Interviewer: One helical glutamate stands out at this site, touched by every CDR loop of our starting nanobody. It belongs to a DNA-binding IscR family transcriptional regulator from Demequina lutea.

The target sequence is: MDALTAPTHRDALRVAALAGDDGVTAGSLSSELKATRAHMLNVLNELETQGFVKGTPAKGRRRPGVGTVYRIQLAKVYAALDELRAWLTGEGEPVSPARETRQTQKGDLS

The starting nanobody is: QVQLQESGGGLVQAGGSLRLSCAASGRSVSTFTMGWYRQAPGKERELVATIGTLGNTDYADSVRGRFTIARDNAKNTVYLQMNSLNPEDTAVYYCNAIPLNSDDGERYNYWGQGTQVTVSS

How do they meet?

Designer: All structures and outcomes here come from computation, not experiment. Numbering runs sequentially along each chain, without antibody conventions. That glutamate, target Glu32, hydrogen-bonds with binder Thr33, Thr53 and Asn56. Binder Leu100 rests against it and against target Val15, Ala19 and Val24. Binder Arg27, Asp58 and Asp104 form salt bridges with target Asp22, Lys34 and Arg37, respectively.

Interviewer: If we introduce Thr53→Arg + Asp58→Tyr + Asp104→Tyr, should we expect improvement?

Designer: No, expect a steep decline. The edits remove the hydroxyl that bonds to target Glu32 and the charges that pair with Lys34 and Arg37. This candidate has no reliable pose, so its new contacts are unknown.

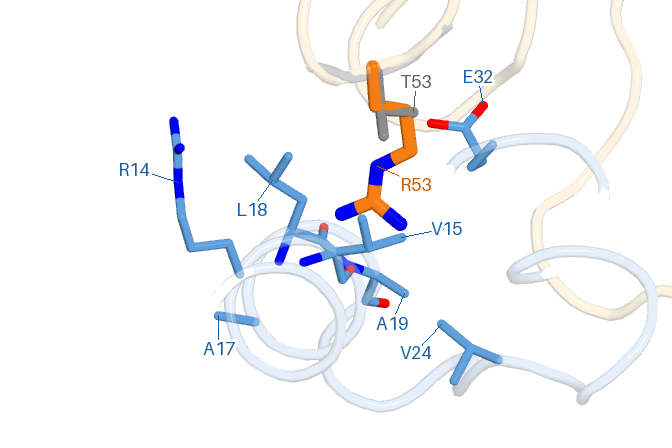
Thr53→Arg laid onto the earlier pose near target Val15, Leu18 and Glu32, with the old side chain gray, the new one orange and target residues blue. Dashes in these pictures mark polar contacts in a single prediction; only those that persist from model to model count as bonds in the text.

Interviewer: True or false: with Val29→Ile + Thr31→Ser + Tyr108→Asp, the nanobody binds less well than the incumbent.

Designer: False; it is predicted to bind better and becomes the incumbent. In CDR1, Thr31 only grazes target Leu18, whereas the smaller serine settles against Ala19. Binder positions 29 and 108 make no lasting contact before or after, and Asp104 loses its salt bridge to target Arg37. No edit can be credited alone.

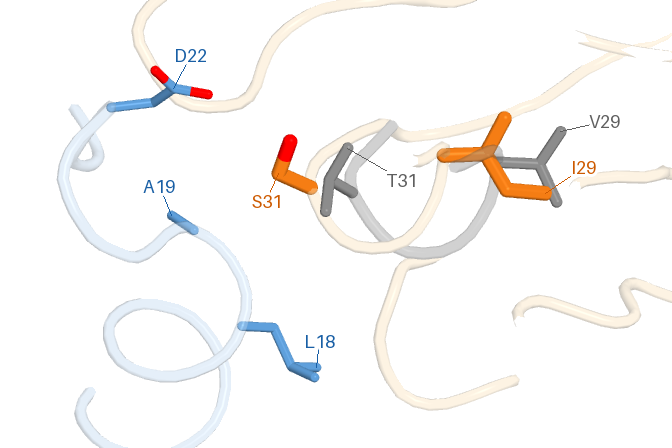
Thr31→Ser + Val29→Ile, with target Leu18, Ala19 and Asp22.

Interviewer: Which way does affinity move with Ser31→Asp + Leu100→Tyr?

Designer: Sharply downward, by prediction, with no dependable pose. Tyrosine may be too large for leucine's place among target Val15, Ala19 and Val24, and aspartate would bring charge beside nonpolar Ala19.

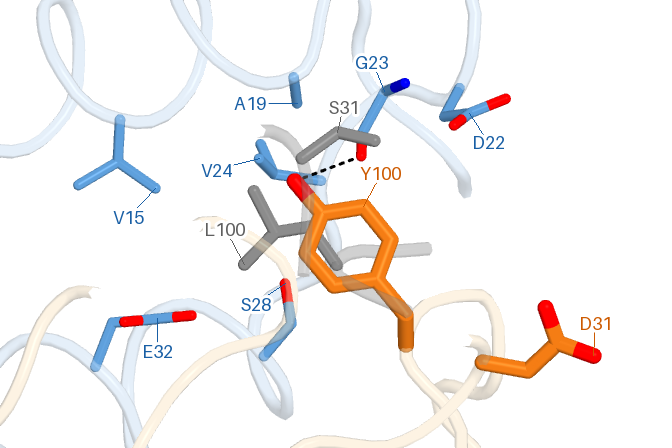
Leu100→Tyr + Ser31→Asp, with target Val15, Ala19, Asp22 and Val24.

Interviewer: Is Ser30→Arg an upgrade?

Designer: No, more of a predicted sidegrade, so the incumbent stays. Serine brushes target Leu18, while arginine hydrogen-bonds to its backbone. The cost of ordering a long, flexible side chain may cancel that gain.

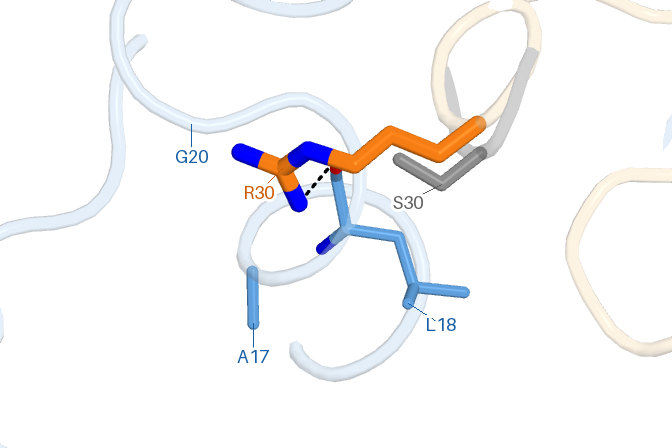
Ser30→Arg, with target Ala17, Leu18 and Gly20.

Interviewer: Should we expect Leu54→Phe + Asn56→Gly + Asp103→Glu to improve the binder?

Designer: No, expect a decline. Phenylalanine keeps leucine's packing against target Arg14 and Val15 but trades Asp11 for Leu18. Glycine drops asparagine's bond to the target Glu32 backbone. New packing, of binder Glu103 on target Gly67 and binder Thr53 on target Leu18, apparently does not compensate.

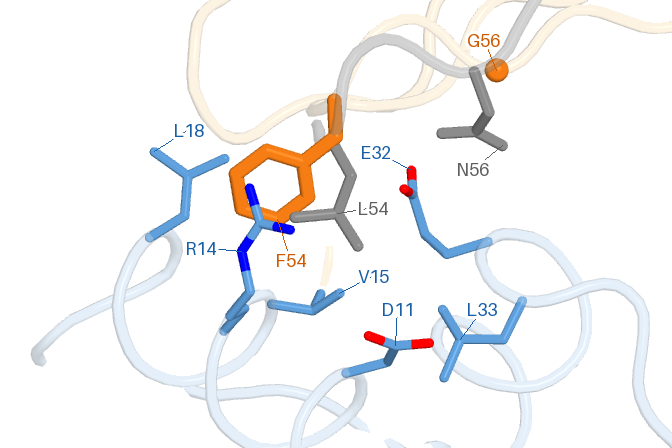
Leu54→Phe + Asn56→Gly, with target Asp11, Arg14, Val15, Leu18 and Glu32.

Interviewer: True or false: Arg27→Tyr + Ser30→Met + Ser31→Phe weakens binding.

Designer: True, predicted binding is much weaker. Tyrosine cannot replace arginine's salt bridge to target Asp22, and methionine, like serine, only skims Leu18. Binder position 31 moves its packing from target Ala19 to Leu18, which binder Thr53 also meets, while binder Leu100 loses target Val24. The missing charge pair is one plausible cause.

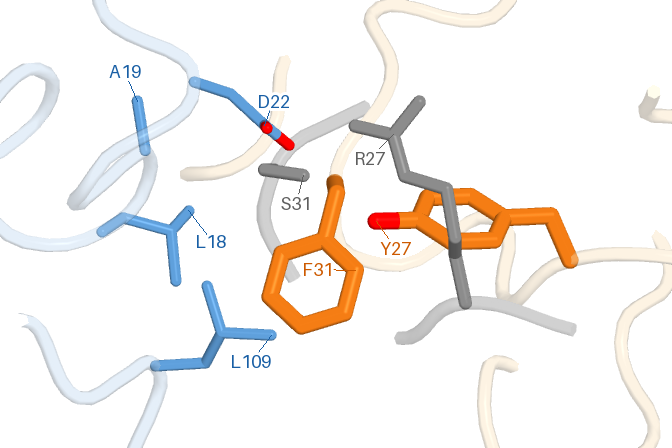
Ser31→Phe + Arg27→Tyr, with target Leu18, Ala19 and Asp22.

Interviewer: Where does affinity go with Gly52→Lys + Asn56→Lys + Asn101→Gly?

Designer: Far downward in the prediction, and no convincing pose emerges. Lysines near target Glu32 look complementary, but one replaces an asparagine bonded to its backbone. Glycine also removes the CDR3 side chain lying against target Asp22 and Val69, and may loosen that loop.

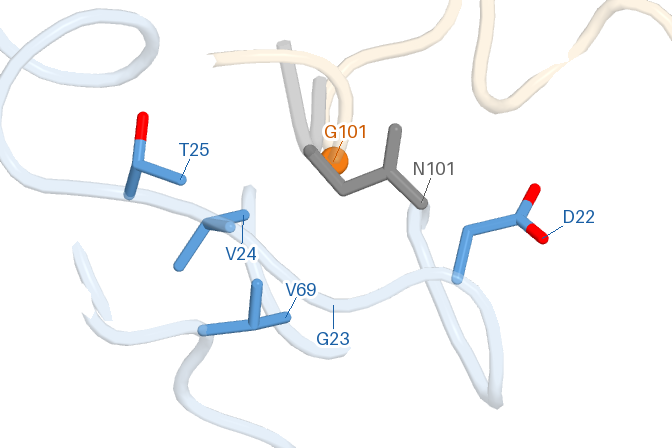
Asn101→Gly, with target Asp22, Gly23 and Val69.

Interviewer: Is Asn56→Tyr an upgrade?

Designer: Yes, a predicted upgrade, and it carries forward. This CDR2 position gives up its bond to the target Glu32 backbone, instead hydrogen-bonding to Asp11 and leaning on Leu33. A ring tipped with a hydroxyl can do both, which may outweigh binder Leu100 and Asn101 losing their packing against target Val24 and Val69.

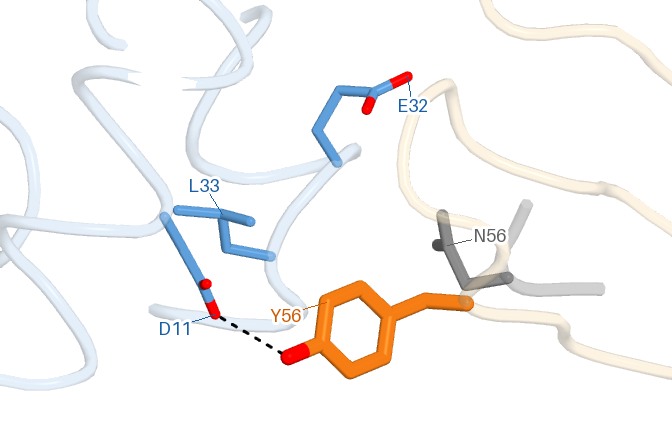
Asn56→Tyr, with target Asp11, Glu32 and Leu33.

Interviewer: If we introduce Thr53→Lys + Leu54→Lys + Pro99→Tyr, should the binder improve?

Designer: No, expect a large decline, with no trustworthy pose. Lysines replace threonine's hydroxyl at target Glu32 and leucine's packing against Asp11, Arg14 and Val15, where Arg14 might repel them. Binder Pro99 hardly touches target Ser28, but may help shape CDR3.

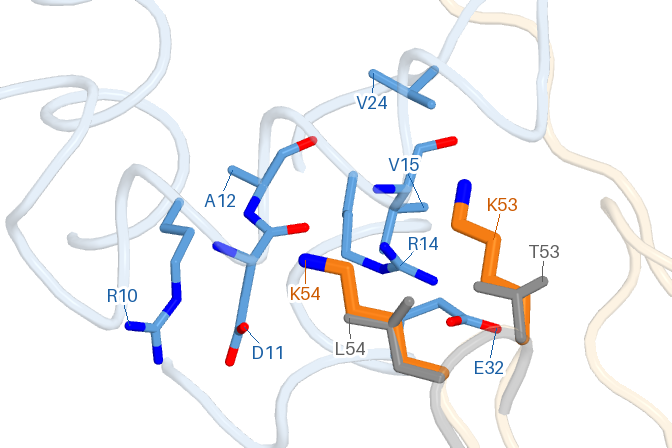
Leu54→Lys + Thr53→Lys laid onto the earlier pose, with target Asp11, Arg14, Val15 and Glu32.

Interviewer: True or false: with Ser102→Gly, binding falls below the incumbent's.

Designer: False; it is predicted to bind about as well, and serine stays. The bond to target Thr25 uses the binder's backbone, so glycine keeps it. Added contacts elsewhere, including binder Leu100 against target Val24 and Ser28, bring no clear benefit.

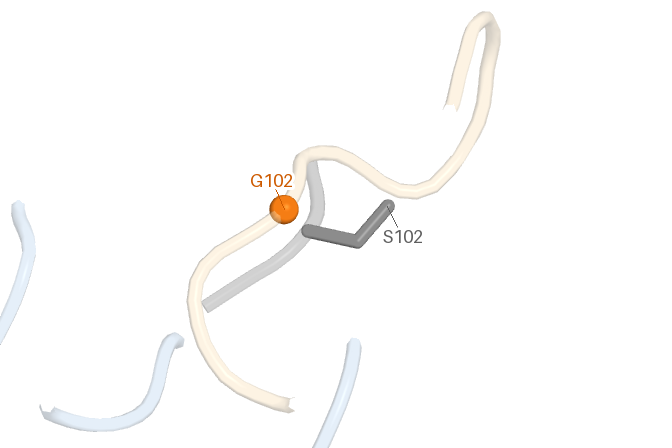
Ser102→Gly, with no target residue close enough to draw.

Interviewer: Which direction does affinity take with Thr53→Leu + Asp58→Ile + Leu100→Ile?

Designer: Steeply downward, as modelled, and the candidate cannot be placed with confidence. Nonpolar side chains cannot reproduce threonine's hydrogen bond to target Glu32 or aspartate's salt bridge to Lys34. Isoleucine branches nearer the backbone than leucine and may fit target Val15 and Ala19 poorly.

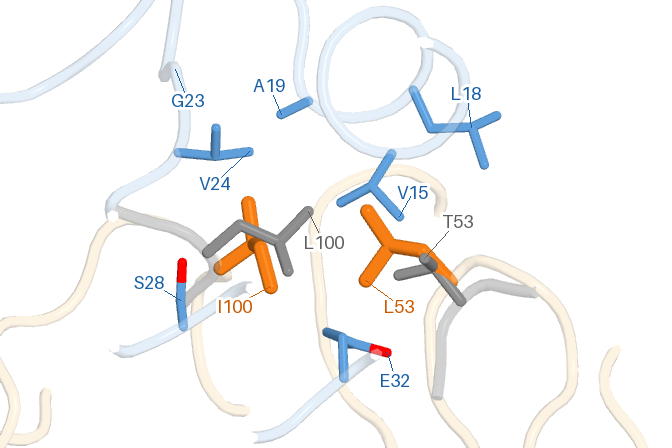
Leu100→Ile + Thr53→Leu, with target Val15, Ala19 and Glu32.

Interviewer: Is Gly52→Phe + Asn109→Gly an upgrade?

Designer: Yes, a computed upgrade, and the new incumbent. Binder Gly52 scarcely reaches target Glu32, whereas phenylalanine lies against the target's Ser31 and Glu32. Binder position 109 has no stable contact either way. Binder Asn101 regains target Val69, while binder Tyr56 loses target Asp11 and Leu33. Either edit could contribute.

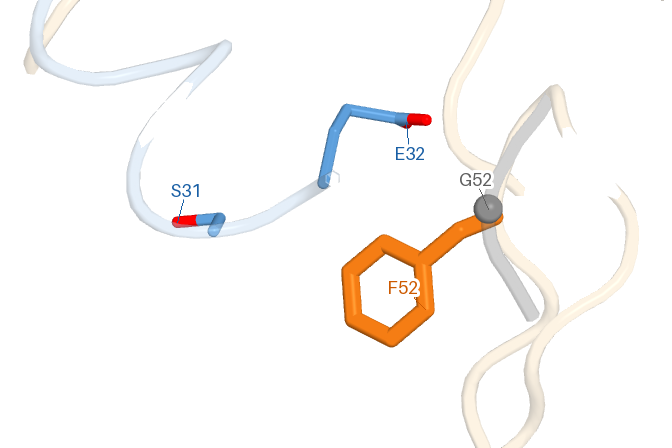
Gly52→Phe, with target Ser31 and Glu32.

Interviewer: Should we expect a gain from Ser31→Thr + Leu100→Pro?

Designer: No, expect a large loss. Threonine firms up a faint contact with target Ala19 and bonds to Asp22. But proline, which lacks a backbone NH, loses leucine's bond to target Thr25 and its packing on Val15, Val24 and Glu32, resting on Ala19 and Asp22. Binder Thr33 also lets go of target Glu32.

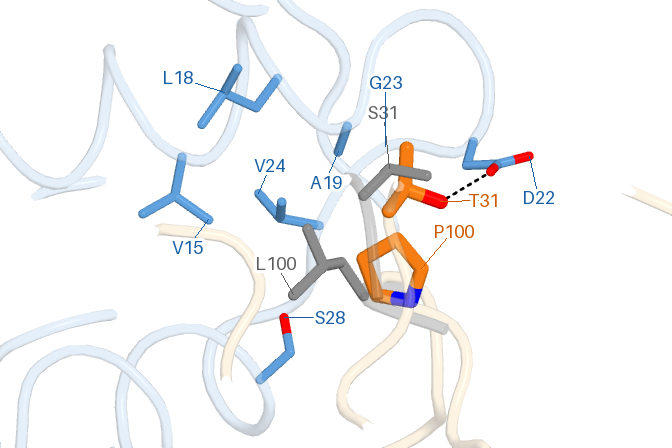
Leu100→Pro + Ser31→Thr, with target Val15, Ala19, Asp22 and Val24.

Interviewer: True or false: the candidate with Phe52→Leu + Leu100→Phe + Asp103→Thr binds less well.

Designer: True, far less well by prediction, with no credible pose. A ring at binder position 100 may crowd target Val15, Ala19 and Val24, while leucine may cover target Ser31 and Glu32 differently. Binder Asp103 has only glancing contacts to lose.

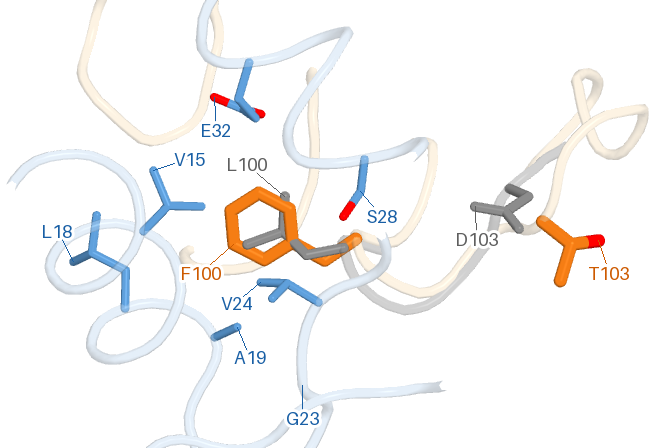
Leu100→Phe + Asp103→Thr, with target Val15, Ala19 and Val24.

Interviewer: How does affinity move with Phe52→Ala + Thr53→Phe + Asn101→Leu?

Designer: Predicted affinity drops heavily, and the pose is unresolved. Alanine removes the ring beside target Ser31. The other edits put nonpolar groups where side chains hydrogen-bond to target Glu32 and the Asp22 backbone, possibly leaving those partners unsatisfied.

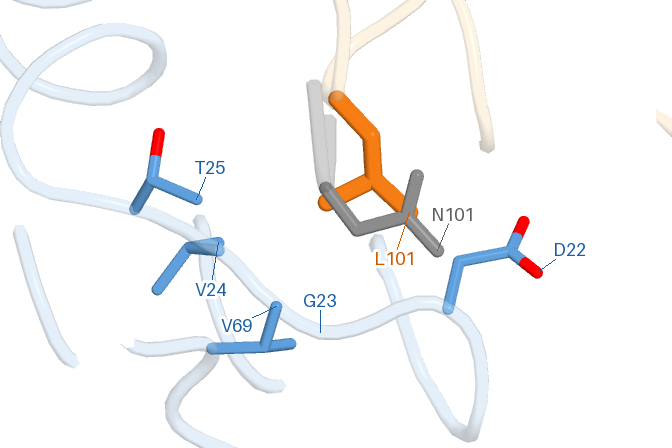
Asn101→Leu, with target Asp22, Gly23 and Val69.

Interviewer: Is Leu100→Pro + Asn101→Ser an upgrade?

Designer: No, a major predicted downgrade. Proline again gives up target Val15, Val24 and Glu32, and binder Thr33 loses its bond to that glutamate. Serine keeps target Val69 and makes a backbone bond with Gly23, but loses asparagine's hold on Asp22.

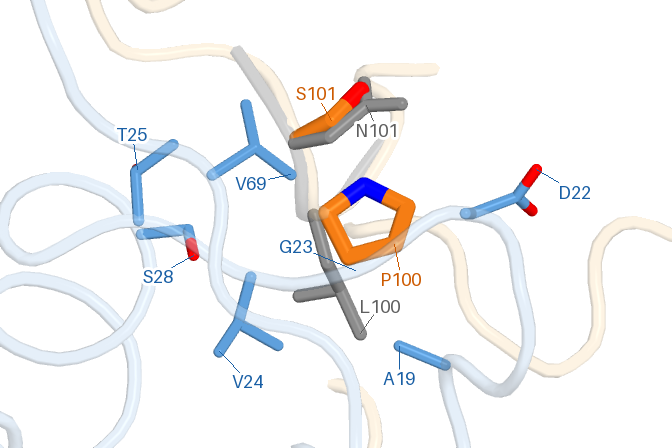
Leu100→Pro + Asn101→Ser, with target Ala19, Asp22, Gly23 and Val69.

Interviewer: If we combine Ser31→Thr + Leu100→Pro + Asn101→Ser, should we expect improvement?

Designer: No, expect another severe decline. The pose shifts, with threonine bonding to target Asp22, serine to Gly23, and proline retaining backbone bonds to Thr25 and Ser28. Yet proline packs only against target Ala19, suggesting that backbone bonds cannot substitute for leucine's side chain.

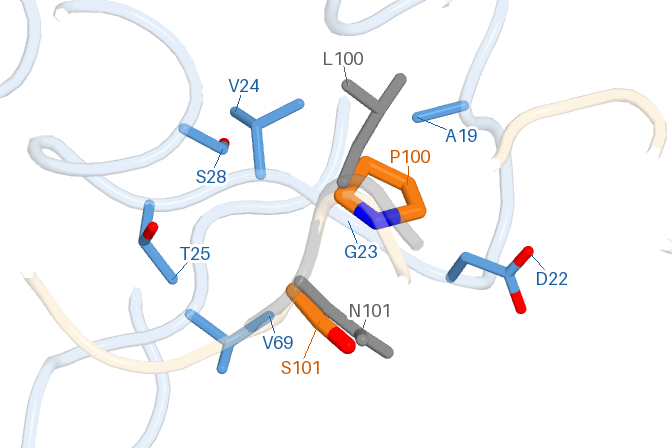
Leu100→Pro + Asn101→Ser, with target Ala19, Gly23, Thr25 and Ser28.

Interviewer: True or false: Ser102→Tyr binds less well than the incumbent.

Designer: False; modelled binding is about equal, and the incumbent stays. Serine here just brushes target Thr25 and Ser28. Tyrosine bonds to that threonine through its backbone, so the ring seems to add little.

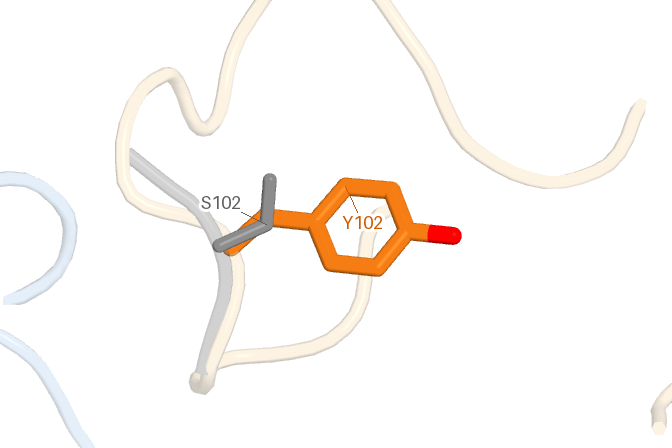
Ser102→Tyr, with no target residue near enough to show.

Interviewer: Which way does affinity move with Phe52→Gly?

Designer: It is predicted to stay put, so phenylalanine remains. Packing against target Ser31 and Glu32 fades, but binder Tyr56 recovers target Asp11 and Leu33, and the backbone of binder Thr57 bonds to target Lys34. CDR2 seems to have alternative arrangements of similar worth, so the earlier gain cannot be assigned to the ring alone.

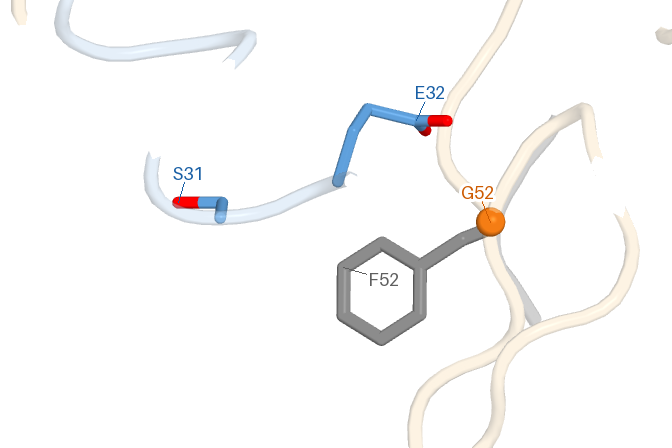
Phe52→Gly, with target Ser31 and Glu32.

Interviewer: Which design is best overall?

Designer: The one carrying Val29→Ile + Thr31→Ser + Gly52→Phe + Asn56→Tyr + Tyr108→Asp + Asn109→Gly. It is predicted to bind far better than the start, with moderate confidence in its interface.

Its sequence is: QVQLQESGGGLVQAGGSLRLSCAASGRSISSFTMGWYRQAPGKERELVATIFTLGYTDYADSVRGRFTIARDNAKNTVYLQMNSLNPEDTAVYYCNAIPLNSDDGERDGYWGQGTQVTVSS

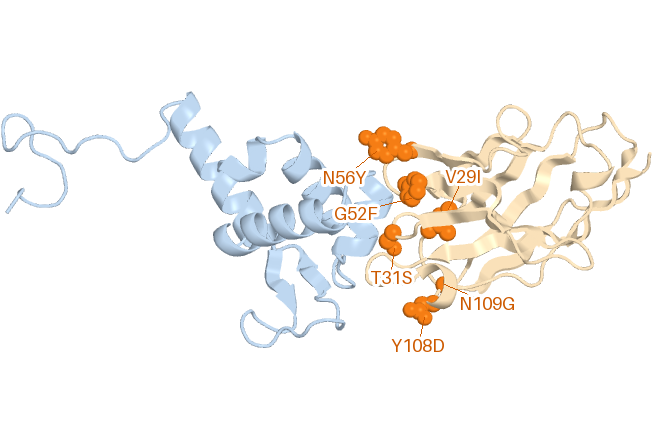
The final complex, with the target pale blue, the binder pale orange and side chains that differ from the start as orange spheres.

Interviewer: What does this target want from a binder?

Designer: The predictions favor small hydroxyl side chains, binder Thr33 and Thr53, around target Glu32. They favor binder Leu100 on the nonpolar patch of target Val15, Ala19 and Val24, with binder Leu54 against target Arg14 and Val15. Binder Asn101 supplies an amide for the target Asp22 backbone, while binder Arg27 and Asp58 complement the charges of target Asp22 and Lys34.

Tyrosine at binder position 56 is the only edit predicted to help on its own. Position 52 accepts phenylalanine or glycine, 30 accepts serine or arginine, and 102 tolerates small or large side chains.

The predictions argue against replacing binder Thr53, Leu100 or Asn101, or removing the Arg27 or Asp58 salt bridges. Every such candidate fares far worse, though each carries several edits, so individual blame remains an inference.